The starting design is a 115-residue nanobody modelled against a lipase secretion chaperone from Oxalobacteraceae, possibly just one domain of that protein. All structures and outcomes here come from prediction, and real binding may differ.

Target sequence: MRAASVGPEAANRLGDVDREQAEWKARIDAYLGERKRLLANSGSSDLSAALQQLRDARFTPDEQRRLAAYEQNP

Starting nanobody: QVQLVESGGGLVQAGGSLRLSCAASGFTVRDNIMYWYRQAPGKEREWVAAIIPDGGITWYADSVKGRFTISRDNAKNTVYLQMNSLKPEDTAVYYCYVYLGREYWGQGTQVTVSA

In silico complex, binder last:
């Protein structure tokens, strides 16, 4: 189906949503890469505080609620 | 462009101390996890220490815990590794490392600890 006739403002917002989803994906991928490397380098230490500090550095509290699903499938 | 330049290596007797520096450019040390690794002759490269952004939680390999301290100076965009109570088994090339979507390594600095 060719795109329905949406106004310029609606088309711009659809492009913004696509850009925001791509940006979110990139942020998640970067974070998961950082997390993977941190976890590979733990010795016998408990990394819970370090992982939380990384999450705080990369994401807002609201965004952090979405991280569990990604972390379960690293 | 991302660069990491290590310095401060040298020859030291067992029990001695050295401080390594890693001058970073092309990114901000404050905002990233920074690592030290080392590679002894004939061995695989192994992780030594890490420092987290914001507040500076630090983690160490068990073999260096209590003897080595990672730190940073955000104003100089530089990471340090203070190495105390050095042992011959600490002899290695020491590398600074950062992950910024891909891996970046410094050229390394040689540390040699004689008995």

Numbering runs sequentially along each chain, without an antibody scheme. The nanobody sits across two helical stretches of the target and the loop between them. Its CDR3 meets the first helix around target Arg37, while CDR2 covers the second, from target Ala49 to Ala57. CDR1 touches both, and framework residues reach the loop at target Asn41 to Ser45. Every replacement below is in the binder.

## Trial 1: positions 35 and 52

With p.Tyr35Arg/p.Ile52Glu, the nanobody is predicted to bind much more weakly than the start, which remains the running best. Tyr35 lies against target Arg37 and Asn41 and hydrogen-bonds to the backbone of target Leu38. Ile52 rests on target Leu38, Ala50 and Gln53. The variant has no reliable placement. Arginine beside a positive residue and glutamate on a largely nonpolar patch are both plausible causes.

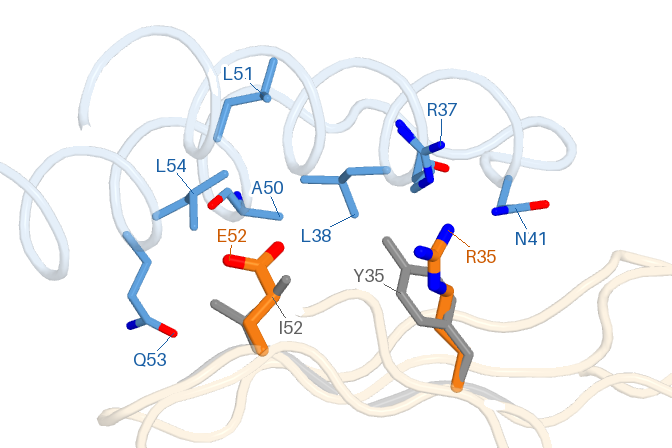
p.Tyr35Arg/p.Ile52Glu overlaid on the earlier pose near target Arg37, Leu38 and Ala50, with old side chains gray, new ones orange and target residues blue. Each close-up shows one of several predicted models, with close polar atoms joined by dashes; the text follows the consensus of the predictions, so the two can differ.

## Trial 2: position 97

The replacement p.Tyr97Trp is predicted to bind much more weakly. Tyr97, in CDR3, both leans on target Arg37 and hydrogen-bonds to it. Tryptophan is larger and lacks the hydroxyl, which may explain why the model cannot settle on a complex.

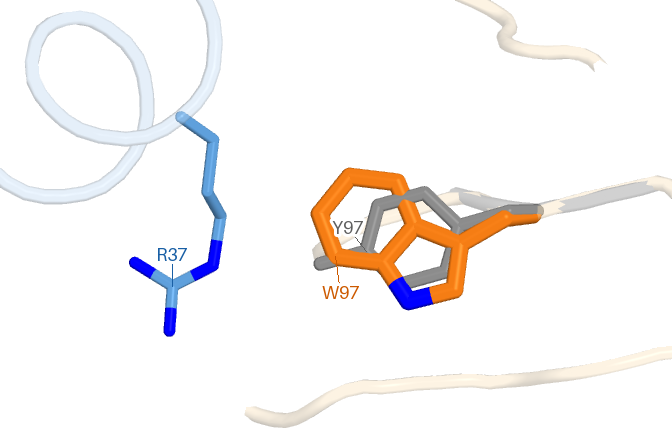
p.Tyr97Trp superimposed on the earlier pose beside target Arg37.

## Trial 3: position 55

For p.Gly55Met, the prediction is much weaker binding. Gly55, in CDR2, only grazes target Gln53, so lost contacts do not explain why the variant's pose becomes uncertain.

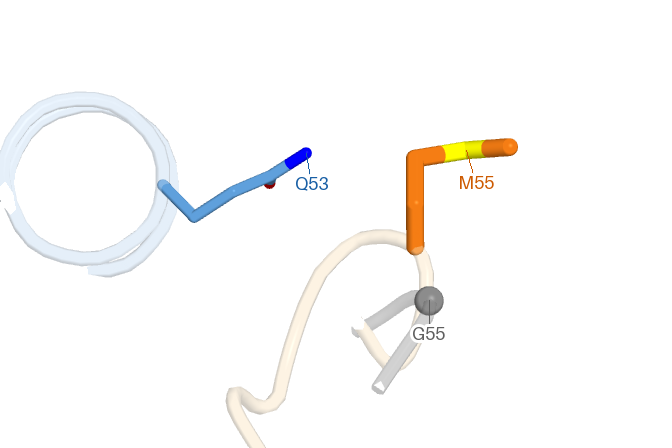
p.Gly55Met beside target Gln53.

## Trial 4: positions 54 and 97

The pair p.Asp54Glu/p.Tyr97Trp is predicted to bind much more weakly. Asp54 scarcely meets target Gln53, whereas Tyr97 engages target Arg37, and no dependable complex emerges. Tryptophan alone has the same effect, so we learn little about the glutamate.

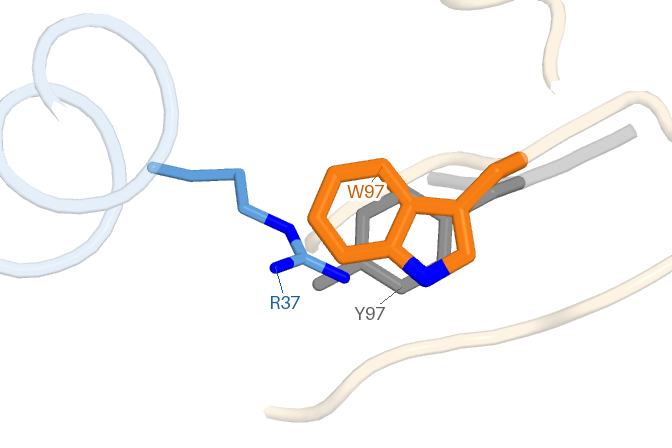
p.Tyr97Trp next to target Arg37.

## Trial 5: positions 52 and 103

With p.Ile52Leu/p.Glu103Asp, the design is predicted to bind more tightly and becomes the running best. Leu52 keeps the contacts with target Ala50 and Gln53 but leaves target Leu38. Asp103, though shorter than glutamate, retains the salt bridge to target Arg37. Elsewhere, binder Trp59 leaves target Ala50, and binder Asp62 loses its hydrogen bond to the backbone of target Ser44.

Both replacements preserve the chemistry while changing the shape. The contacts do not explain the gain, and neither replacement can be credited separately.

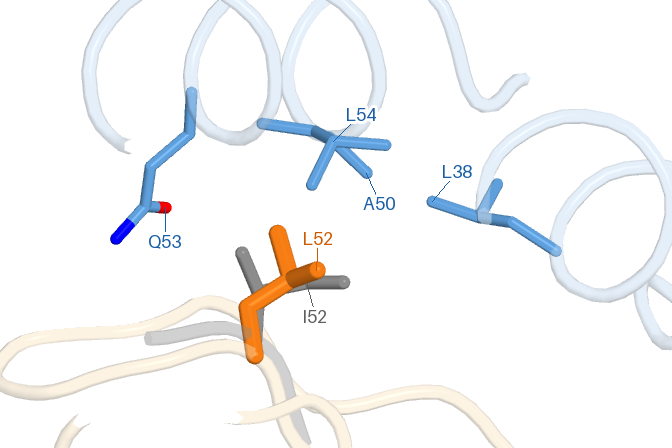
p.Ile52Leu among target Leu38, Ala50, Gln53 and Leu54.

## Trial 6: position 57

The p.Ile57Val variant is predicted to bind more weakly than the new running best. Ile57 covers target Ala49 and Ala50, and its backbone hydrogen-bonds to target Gln53. Valine keeps that bond and leans on the glutamine, but loses both alanines. Isoleucine's extra carbon probably supplies the reach these small side chains require.

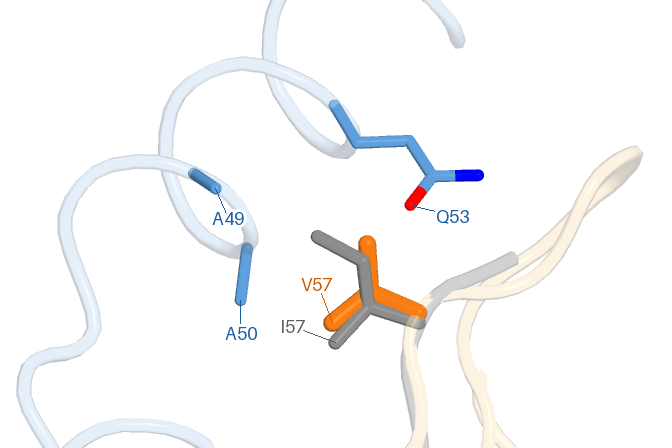
p.Ile57Val facing target Ala49, Ala50 and Gln53.

## Trial 7: positions 33 and 53

Combining p.Ile33Phe/p.Pro53Val gives a design predicted to bind much more weakly. Binder Ile33 rests on target Leu54, and binder Pro53 brushes target Ala57 and Arg58. The variant cannot be placed with confidence. The aromatic ring may crowd the helix, or losing proline may loosen CDR2.

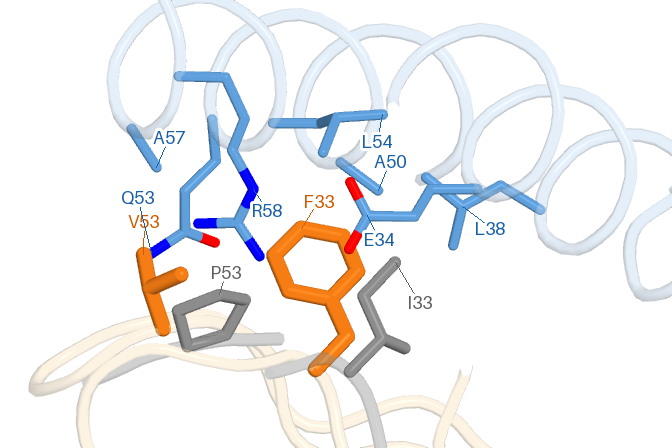
p.Ile33Phe/p.Pro53Val near target Leu54, Ala57 and Arg58.

## Trial 8: positions 97 and 103

Much weaker binding is predicted for p.Tyr97Trp/p.Asp103Ile. The original residues hold target Arg37 through a hydrogen bond and a salt bridge, and the new pair leaves the pose unresolved. Isoleucine cannot pair with a charge, but the tryptophan could account for the result by itself.

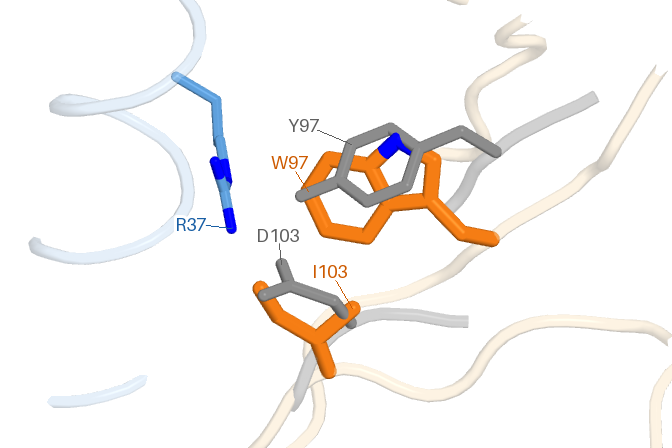
p.Tyr97Trp/p.Asp103Ile around target Arg37.

## Trial 9: position 59

With p.Trp59Val, the nanobody is predicted to bind more tightly, and this becomes the running best. Trp59 touches target Leu38, Ser42 and Leu47 and hydrogen-bonds to the backbone of target Asn41. Valine keeps only the leucine at 47.

The interface shifts around it. Binder Ile33 gains target Leu38, binder Leu52 gains target Leu54, and binder Pro53 settles onto target Ala57. Meanwhile, binder Tyr35, Trp47 and Asp62 lose contacts with target Asn41, Ser42 and Ser44, respectively. Removing the bulky ring appears to trade contacts with the polar loop for closer nonpolar packing on the helices.

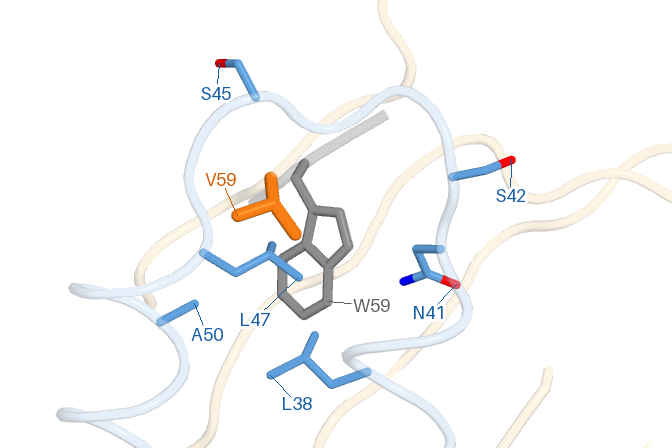
p.Trp59Val near target Leu38, Asn41, Ser42 and Leu47.

## Trial 10: positions 54 and 99

The pair p.Asp54Met/p.Tyr99Thr is predicted to bind more weakly. Met54 rests on target Ala57, which aspartate only skims. Tyr99 spans target Gly33, Glu34 and Arg37, whereas threonine makes no lasting contact. Binder Tyr37 and Tyr97 gain contacts with target Arg37, and binder Trp47 regains target Ser42, but binder Tyr35 loses its hydrogen bond to target Leu38. The likeliest cost is the ring at 99, since glycine leaves a flat patch of helix that a broad side chain can cover.

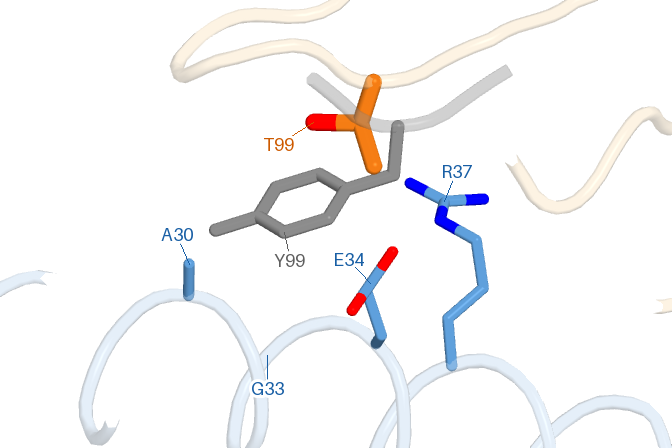
p.Tyr99Thr opposite target Gly33, Glu34 and Arg37.

## Trial 11: position 35

On its own, p.Tyr35Arg is predicted to bind much more weakly. The tyrosine lies on target Arg37 and hydrogen-bonds to the backbone of target Leu38; with arginine, no convincing arrangement appears. This replacement is thus enough to disrupt the modelled complex, plausibly through charge repulsion and loss of the ring.

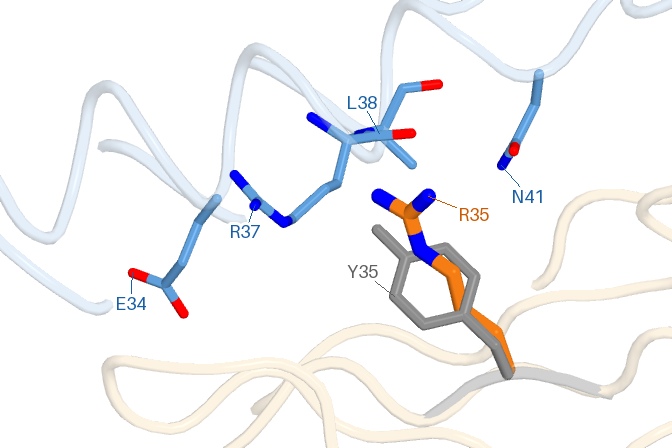
p.Tyr35Arg laid onto the earlier pose near target Arg37, Leu38 and Asn41.

## Trial 12: positions 29 and 33

For p.Val29Phe/p.Ile33Pro, the model predicts much weaker binding. Val29 makes no persistent target contact, while Ile33 bridges target Leu38 and Leu54. The variant's position is uncertain. Proline may break that bridge and distort CDR1, although phenylalanine could also disturb the loop.

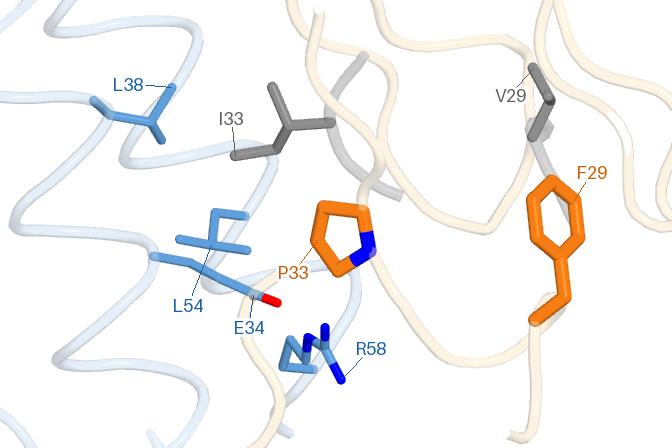
p.Val29Phe/p.Ile33Pro near target Leu38, Leu54 and Arg58.

## Trial 13: positions 52 and 99

The p.Leu52Asp/p.Tyr99Val variant is predicted to bind much more weakly. Leu52 nestles against target Ala50, Gln53 and Leu54, and Tyr99 covers the other helix. No trustworthy pose remains. Burying a carboxylate and removing the ring could each contribute.

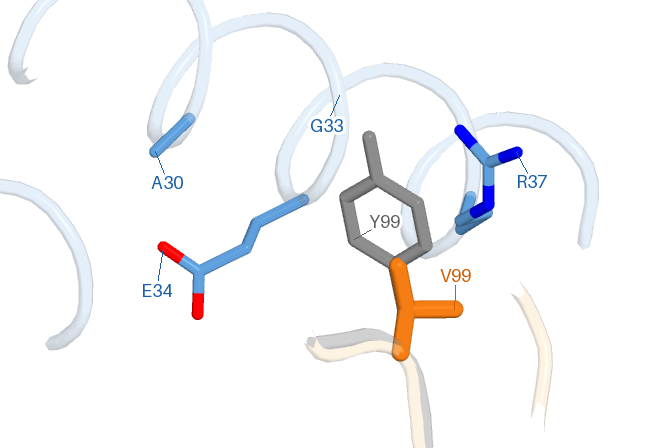
p.Tyr99Val overlaid on the earlier pose by target Gly33, Glu34 and Arg37.

## Trial 14: positions 33 and 35

With p.Ile33Arg/p.Tyr35Ile, predicted binding is much weaker. The original CDR1 pair engages target Arg37, Leu38 and Leu54, and the model cannot position the variant reliably. Arginine would bring a charge between two leucines, while isoleucine lacks tyrosine's hydrogen-bonding hydroxyl. Either may be responsible.

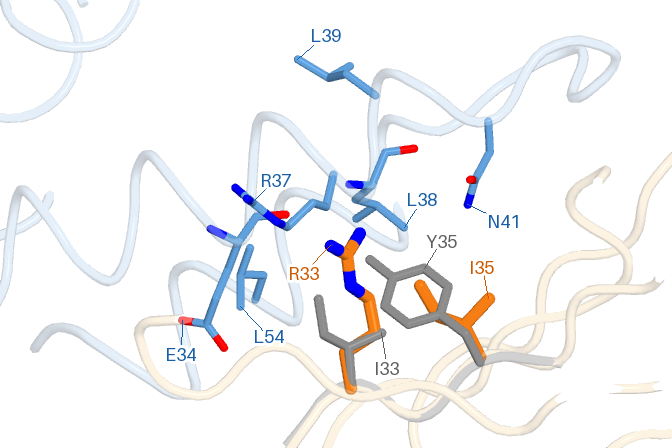
p.Ile33Arg/p.Tyr35Ile superimposed on the earlier pose near target Arg37, Leu38 and Leu54.

## Trial 15: position 55

The replacement p.Gly55His is predicted to bind about as tightly as the running best, which stays unchanged. Histidine, like glycine, only brushes target Gln53. This position can therefore accept a side chain, at least in this design. The contacts do not show why methionine fares differently in the starting design.

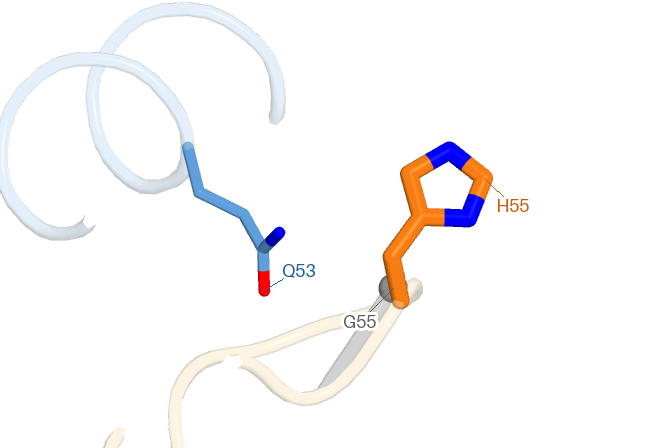
p.Gly55His beside target Gln53.

## Trial 16: positions 32 and 52

Together, p.Asn32Arg/p.Leu52Phe are predicted to make the nanobody bind much more weakly. Asn32 lightly touches target Glu34 and Arg58, while Leu52 fits against the second helix. The variant finds no well-defined pose. Phenylalanine may be too bulky there, or the new arginine may repel target Arg58.

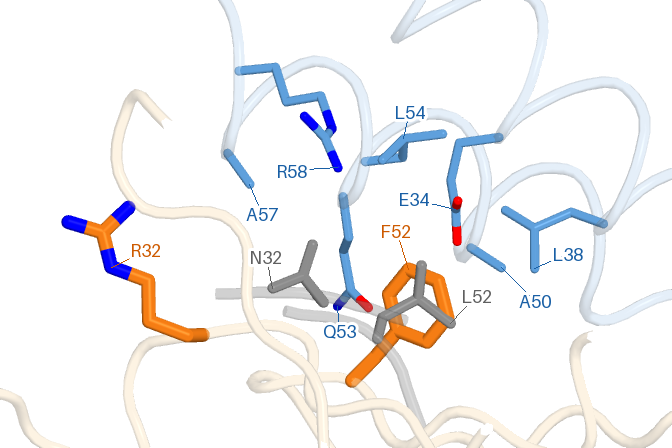
p.Asn32Arg/p.Leu52Phe near target Glu34, Ala50, Leu54 and Arg58.

## Trial 17: position 54

Alone, p.Asp54Met leaves predicted binding essentially unchanged and is not carried forward. Both side chains make only glancing contact with target Ala57. This points to p.Tyr99Thr as the source of the loss in trial 10.

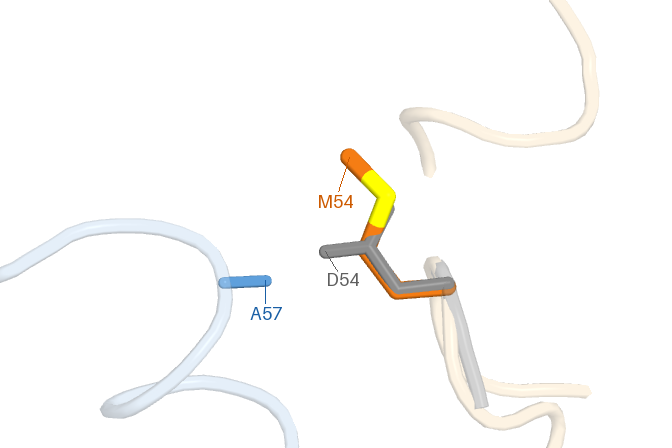
p.Asp54Met next to target Ala57.

## The overall best design

The best design comes from trial 9 and carries p.Ile52Leu/p.Trp59Val/p.Glu103Asp. It is predicted to bind much more tightly than the start, with a confidently modelled interface.

Final nanobody: QVQLVESGGGLVQAGGSLRLSCAASGFTVRDNIMYWYRQAPGKEREWVAAILPDGGITVYADSVKGRFTISRDNAKNTVYLQMNSLKPEDTAVYYCYVYLGRDYWGQGTQVTVSA

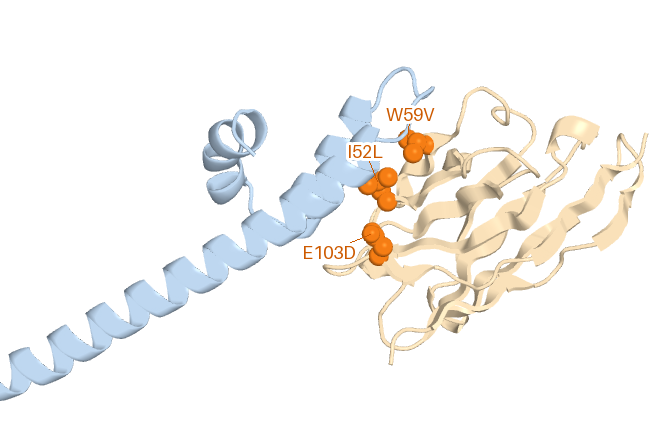
The whole final complex, with the target pale blue, the binder pale orange and side chains that differ from the start as orange spheres.

## What the predictions favor

On the first helix, the predictions favor surrounding target Arg37 with tyrosines at binder positions 35, 97 and 99 and an acidic residue at 103. These supply broad rings, hydrogen bonds and a countercharge. Avoid arginine at 35, tryptophan at 97 and small side chains at 99.

Across target Leu38 and the second helix, they favor medium-sized aliphatic residues in the binder: isoleucine at 33, leucine at 52 and isoleucine, rather than valine, at 57. Charged or aromatic residues at 33 and 52 appear risky, although they are tested only alongside other replacements. Binder positions 54 and 55 are peripheral and offer no gain here.

At binder position 59, facing target Leu47, the predictions prefer a compact valine to tryptophan, apparently because a close fit on the helices is worth more than extra contacts with the loop.